Engineer: How does a binder grip a helical surface where acidic side chains crowd around exposed hydrophobic ones? That is the problem posed by this site on a phage gp6-like head-tail connector protein.

The target sequence is MTVELADLKISLRVDIDTDNDILQSYIDSAVAFLKNAIGADDANNTFYSRSDVSPLFDTATLALAGAYYSNRSALTNISAVPVPLVSDNIIDQLRMIWEDWQLSLETTTGDNDGD

The starting minibinder is MSLREKILRRIDRWYEWMRERHGGTASPEDLEYLDEYYRIAQRVLEENPSLDDALAEAERKFAALPGLESALASIIRRSFYYLAILRARRLRRQ

Folding the sequences together gives this model.
Amino acid sequence: MTVELADLKISLRVDIDTDNDILQSYIDSAVAFLKNAIGADDANNTFYSRSDVSPLFDTATLALAGAYYSNRSALTNISAVPVPLVSDNIIDQLRMIWEDWQLSLETTTGDNDGD
Amino acid sequence: MSLREKILRRIDRWYEWMRERHGGTASPEDLEYLDEYYRIAQRVLEENPSLDDALAEAERKFAALPGLESALASIIRRSFYYLAILRARRLRRQ
């Protein structure tokens, strides 16, 4: 599942279309920020599509994009918006899962696996 | 690179990442908790004669550590269990 504009609008109780373009840009910015913090996916989008990853990632995305929206009139750019605690905690958890996924790739792709 | 060495490398990378991310902001207690988990993981994997023995010892030592009540301490505990113990047990069962 991926965070869609409608999901964010429901979460924020926004019922008008005036802000659709900026809300979408907040989603895109949140996704980019989170993936940069956690780690890169492969060409097939295997990591972020995992059932143990996507719900956490979507929760973090909604929280962060919502924070961008809530602070939009007080700030001139979103890089100054504090990351919500829930998003930070999710980043830490997903980074650990990402490292585990990297380990599985090394053991599956024929790297030396003796022990 | 052996499976044990691969596990150690991932623990090292995750630890360094956590230190860089939280080192300027986390409490001294949280940082000491992170460091203690890391030291245990390294020692157990280096000192035991087999991966199975190392993982069993790591599980026992992590379970014996006192609980620290911060959100970060909770993440540290879950991260080390997941990375060192649960993943290696799944790979071994293959």

Analyst: The binder meets it with helices 1 and 4. Its arginines pair with the target's Asp88, Asp92, Glu99, Asp100 and Glu106, while its aromatic and aliphatic side chains cover Ile91, Met96 and Leu103. None of these binders has been made or assayed, so every structure and outcome is a prediction.

Engineer: What happens with Leu3Asn and Arg10Gln in helix 1, plus Arg78Tyr in helix 4?

Analyst: The mutant ranks far worse than the start, with no reliable docking. Binder Leu3 and Arg78 only graze the target, whereas Arg10 forms salt bridges with Glu99 and Glu106. Losing those is a plausible cause, but the mutations aren't separated.

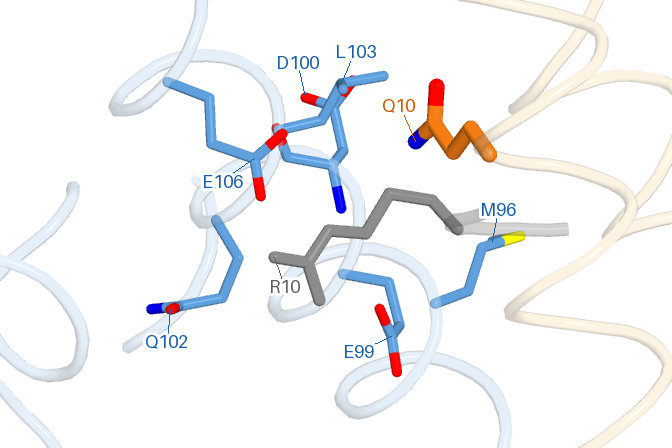
Arg10Gln near target Glu99, Leu103 and Glu106, with the old side chain gray, the new one orange and target residues blue. Dashes in these pictures mark polar contacts in a single prediction; the description keeps to bonds found in a majority of the models.

Engineer: And Arg21Leu in helix 1, with Ile75Leu and Ser79Ile in helix 4?

Analyst: It scores far below the start, and its placement is uncertain. Leucine cannot reproduce Arg21's salt bridges to target Asp88 and Asp92. The other mutations reshape side chains lying against Asn89, Asp92 and Met96, so they may contribute.

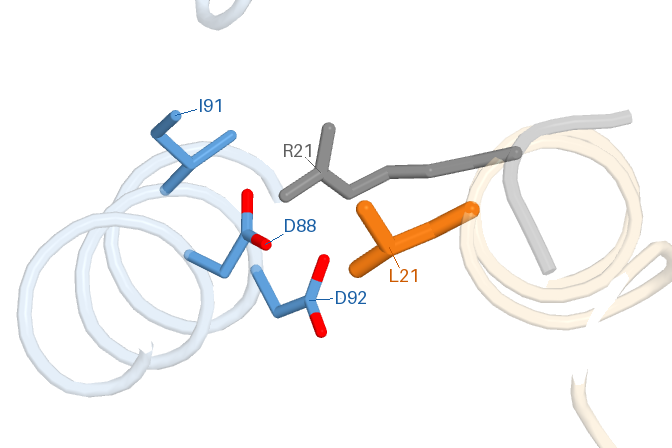
Arg21Leu laid onto the earlier pose, beside target Asp88, Ile91 and Asp92.

Engineer: What about Trp14Met, Trp17Ala and Arg87Leu?

Analyst: Together they are predicted to destabilize the complex greatly, leaving no convincing pose. In the start, the helix 1 tryptophans cover the target's Ile91, Arg95 and Met96, and Arg87 in helix 4 pairs with Asp100. Aromatic surface and a charge disappear at once, and either could matter.

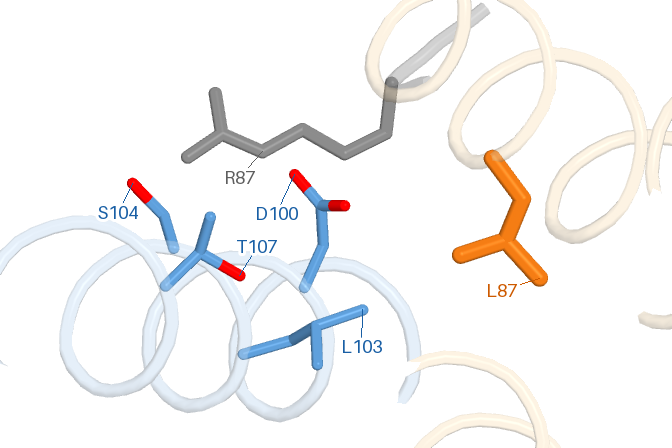
Arg87Leu with target Asp100, Leu103 and Ser104.

Engineer: Suppose the only mutation is Arg21Gln.

Analyst: That comes out far behind in the prediction, without a dependable pose. Arg21 hydrogen-bonds to the target's Asp88 backbone, rests on Ile91 and bridges the Asp88 and Asp92 carboxylates. Glutamine is polar but shorter and neutral, so I infer that this spot needs arginine's reach, charge or both.

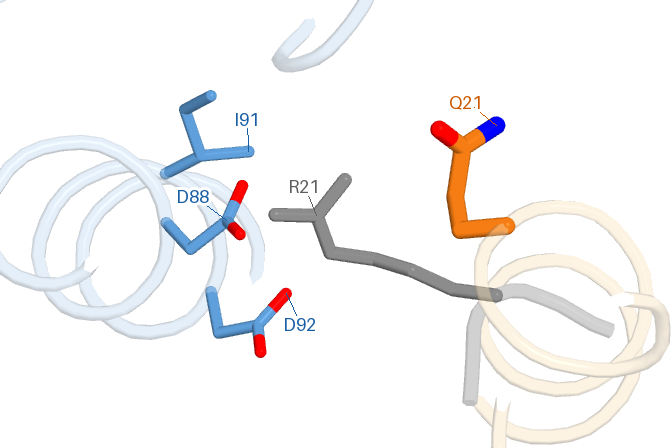
Arg21Gln beside target Asp88, Ile91 and Asp92.

Engineer: How do Arg10His, His22Arg and Arg87Lys fare?

Analyst: This mutant ranks better and becomes the running best. In helix 1, His10 replaces the salt bridges to target Glu99 and Glu106 with hydrogen bonds, while the binder's Arg13 picks up a salt bridge to Glu99. Arg22 turns a hydrogen bond with Asp92 into a salt bridge and also reaches Asn89. Lys87 keeps the Asp100 pairing and adds hydrogen bonds to that residue's backbone and Ser104. The richer polar network may explain the gain, though no mutation can claim it alone.

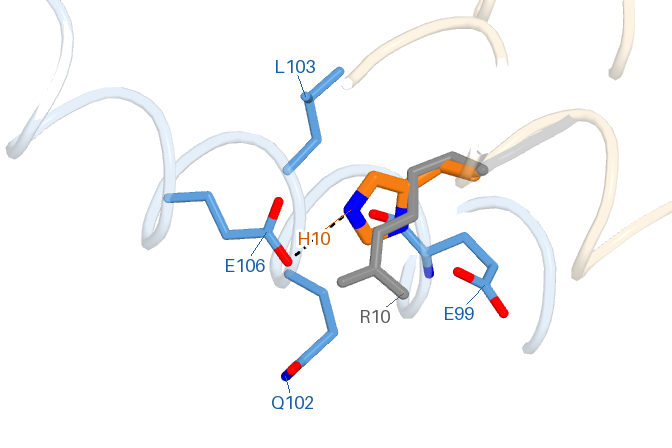
Arg10His among target Glu99, Gln102, Leu103 and Glu106.

Engineer: On that background, what does Tyr82Arg do in helix 4?

Analyst: It is predicted to stabilize the complex and is carried forward. Tyrosine lies against target Met96 and Asp100. Arginine keeps that packing and forms a salt bridge to Asp100, while binder Arg90 loses its own. A direct polar partner for that carboxylate seems to help, despite the target's like-charged Arg50 nearby.

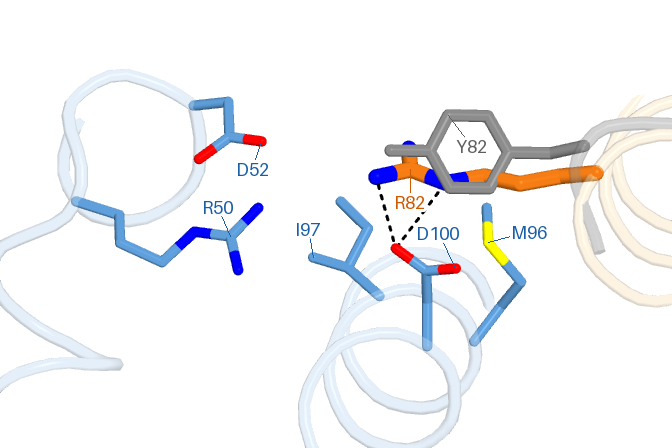
Tyr82Arg with target Arg50, Met96 and Asp100.

Engineer: What of Met1Ser and Asn48Gln in loop regions, with Arg90Ala in helix 4?

Analyst: The mutant scores above the running best and replaces it. Binder position 1 loses a backbone hydrogen bond to target Asp113, and positions 48 and 90 have no lasting target contact before or after. The contacts don't explain this gain.

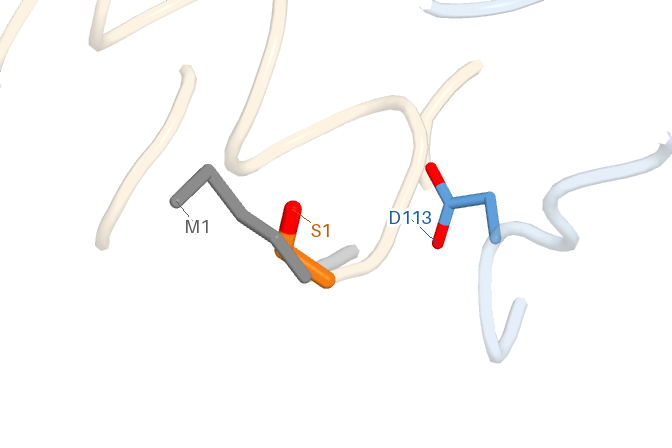
Met1Ser near target Asp113.

Engineer: What does Lys87Ile do?

Analyst: The prediction puts it far behind. Lysine's salt bridge to target Asp100 and hydrogen bond to Ser104 vanish, and isoleucine finds no stable contact. Binder Leu83 also loses touch with Glu99 and Asp100. A short, branched hydrocarbon apparently cannot stand in for a long, charged side chain here.

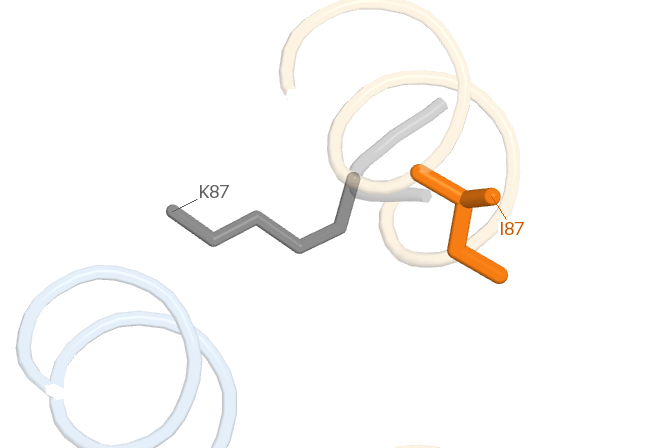
Lys87Ile with the old binder laid onto the new pose, and no target residue close enough to draw.

Engineer: And Val44Ala, in helix 2?

Analyst: It ranks about level, so the running best stands. Neither side chain engages the target, which fits the lack of effect.

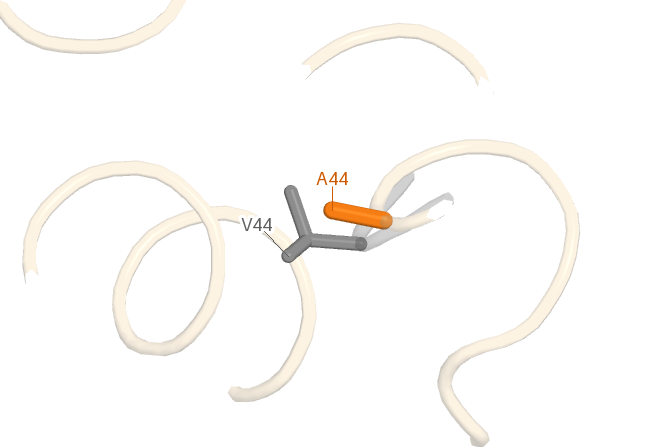
Val44Ala, with no target residue near enough to show.

Engineer: Take Arg21Tyr, Arg82Ile and Leu83Lys together.

Analyst: They score far below the running best, and the binding arrangement is unresolved. The mutations remove arginines paired with the target's Asp88, Asp92, Asp52 and Asp100, and put a charge where Leu83 in helix 4 covers Met96. Given Arg21Gln, losing Arg21 might be enough, but this mutant can't establish that.

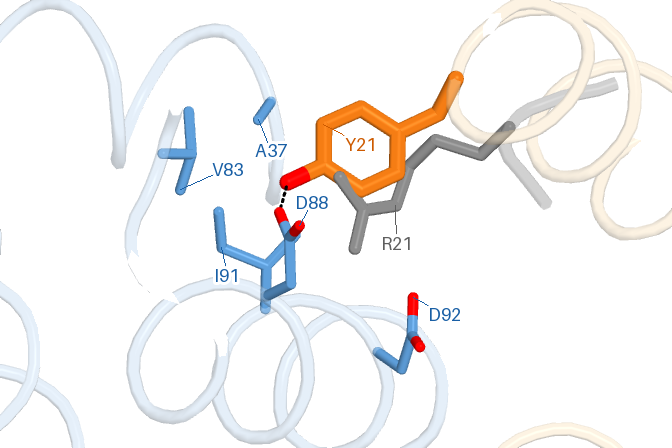
Arg21Tyr near target Asp88, Ile91 and Asp92.

Engineer: How about Leu3His, Arg13Gln and Leu83Tyr?

Analyst: That combination ranks far worse. His3 leaves target Asp113 and only brushes Thr107 and Asp111. Gln13, in helix 1, reduces the Glu99 salt bridge to a hydrogen bond. Tyr83 still meets Met96 and Asp100 but swaps Glu99 for Leu103. Lost charge or added bulk could be responsible.

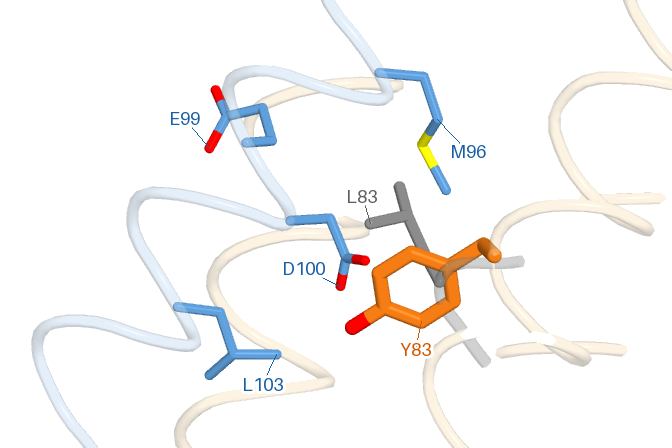
Leu83Tyr with target Met96, Glu99, Asp100 and Leu103.

Engineer: What if Arg82Tyr restores the original residue?

Analyst: It is predicted to destabilize the complex. Tyrosine lies on target Met96 and Asp100 but lacks the salt bridges that arginine makes to Asp52 and Asp100 in the running best. That agrees with the earlier swap in the opposite direction.

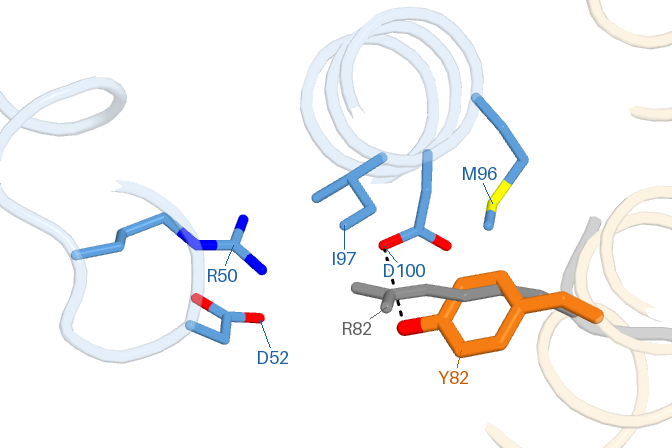
Arg82Tyr beside target Asp52, Met96 and Asp100.

Engineer: And Arg82Gln at the same position?

Analyst: The ranking is essentially unchanged, and Arg82 stays. Glutamine touches target Met96 and hydrogen-bonds to Asp100, with no like charge facing Arg50. So a positive charge looks optional here. What arginine and glutamine share, and tyrosine lacks in these models, is a polar bond to Asp100.

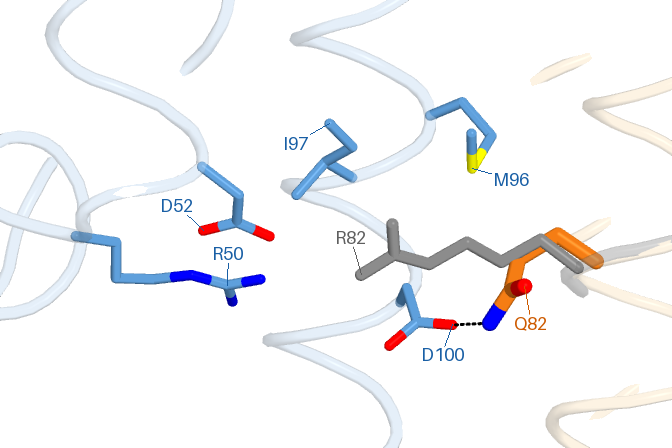
Arg82Gln with target Arg50, Met96 and Asp100.

Engineer: What comes of Arg4His, Met18Tyr and Arg21His, all in helix 1?

Analyst: The mutant falls far behind in the prediction and has no trustworthy placement. In the running best, Arg4 pairs with target Asp115, Met18 lies against Asp92, and Arg21 spans Asp88 and Asp92. Histidine is shorter and mostly neutral, and tyrosine is bulkier than methionine. The result fits a need for Arg21 without isolating it.

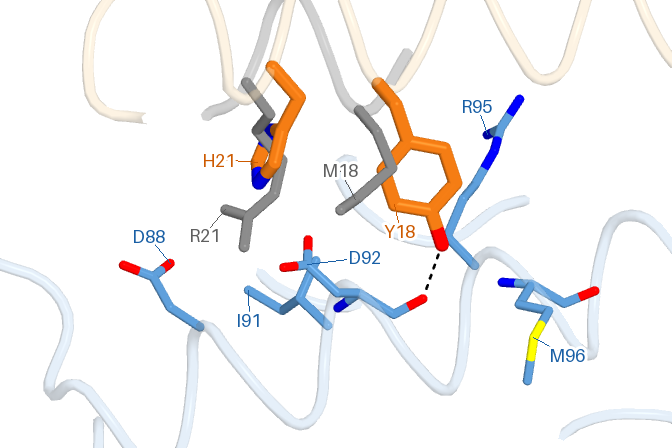
Arg21His and Met18Tyr near target Asp88, Asp92 and Arg95.

Engineer: How does the reversion Arg22His compare?

Analyst: It scores about the same, so Arg22 is retained. Histidine gives up the hydrogen bond to target Asn89 and the salt bridge to Asp92, but packs against Asp92 and hydrogen-bonds to it. Either seems adequate, suggesting that the earlier gain involving His22Arg owed more to its companion mutations.

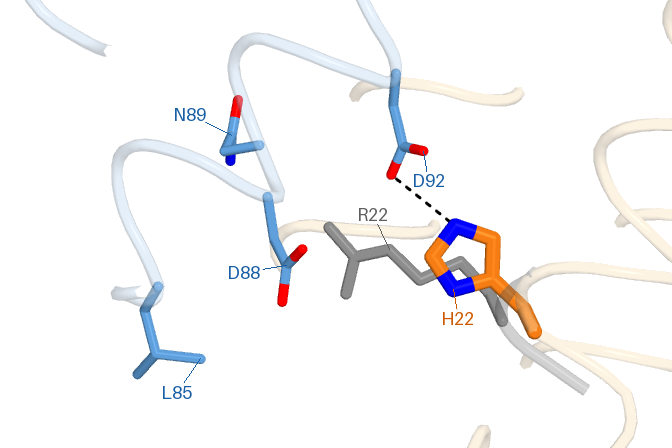
Arg22His beside target Asn89 and Asp92.

Engineer: And Trp14Tyr, in helix 1?

Analyst: This one comes out ahead in the prediction and is kept. Tyrosine preserves tryptophan's packing against target Arg95, Met96 and Glu99 and adds a hydrogen bond to the Asp92 backbone. The likely advantage is an aromatic ring that still covers the patch while its hydroxyl reaches a polar partner.

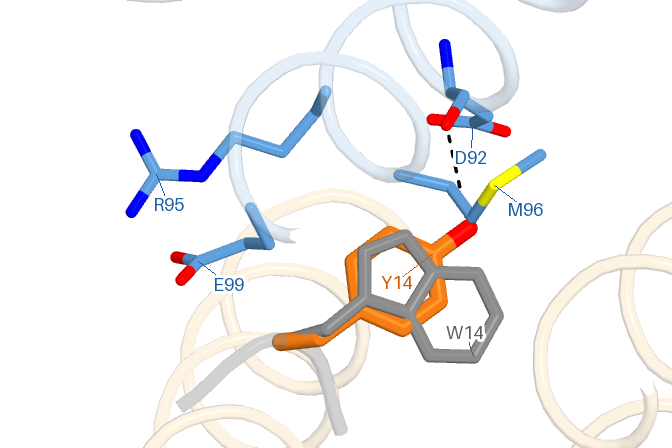
Trp14Tyr with target Asp92, Arg95, Met96 and Glu99.

Engineer: Which design is best overall?

Analyst: That last mutant, which ranks far better than the start and has a confidently predicted interface. It carries Met1Ser, Arg10His, Trp14Tyr, His22Arg, Asn48Gln, Tyr82Arg, Arg87Lys and Arg90Ala.

Its sequence is SSLREKILRHIDRYYEWMRERRGGTASPEDLEYLDEYYRIAQRVLEEQPSLDDALAEAERKFAALPGLESALASIIRRSFYRLAILKARALRRQ

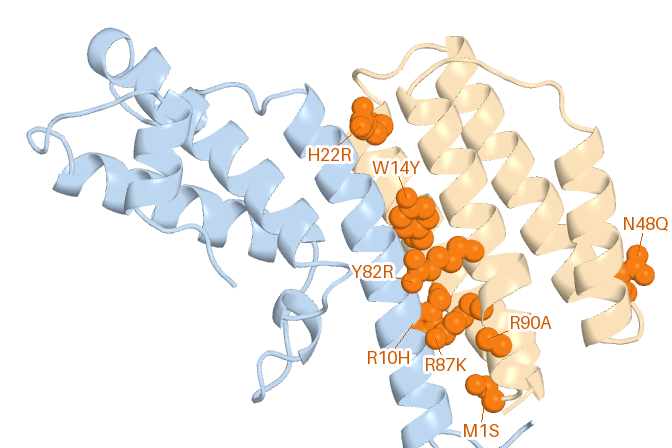
The whole final complex, with the target pale blue, the binder pale orange and side chains that differ from the start as orange spheres.

Engineer: So what does this target want from a binder?

Analyst: The predictions favor long, basic side chains at two binder positions: Arg21 facing target Asp88 and Asp92, and Lys87 facing Asp100 and Ser104. Elsewhere hydrogen bonding can suffice. Position 82 takes arginine or glutamine toward Asp100, and position 22 takes arginine or histidine toward Asp92. His10 and Arg13 serve the acidic patch of Glu99 and Glu106, though neither is changed alone.

For packing, the models favor tyrosine at binder position 14 over the target's Arg95 and Met96. Trp17 on Ile91 and Leu83 on Met96 look worth keeping, with less direct evidence. The predictions argue against shortening and neutralizing Arg21, putting an aliphatic residue at 87, or covering Asp100 from position 82 with a ring that makes no polar bond to it.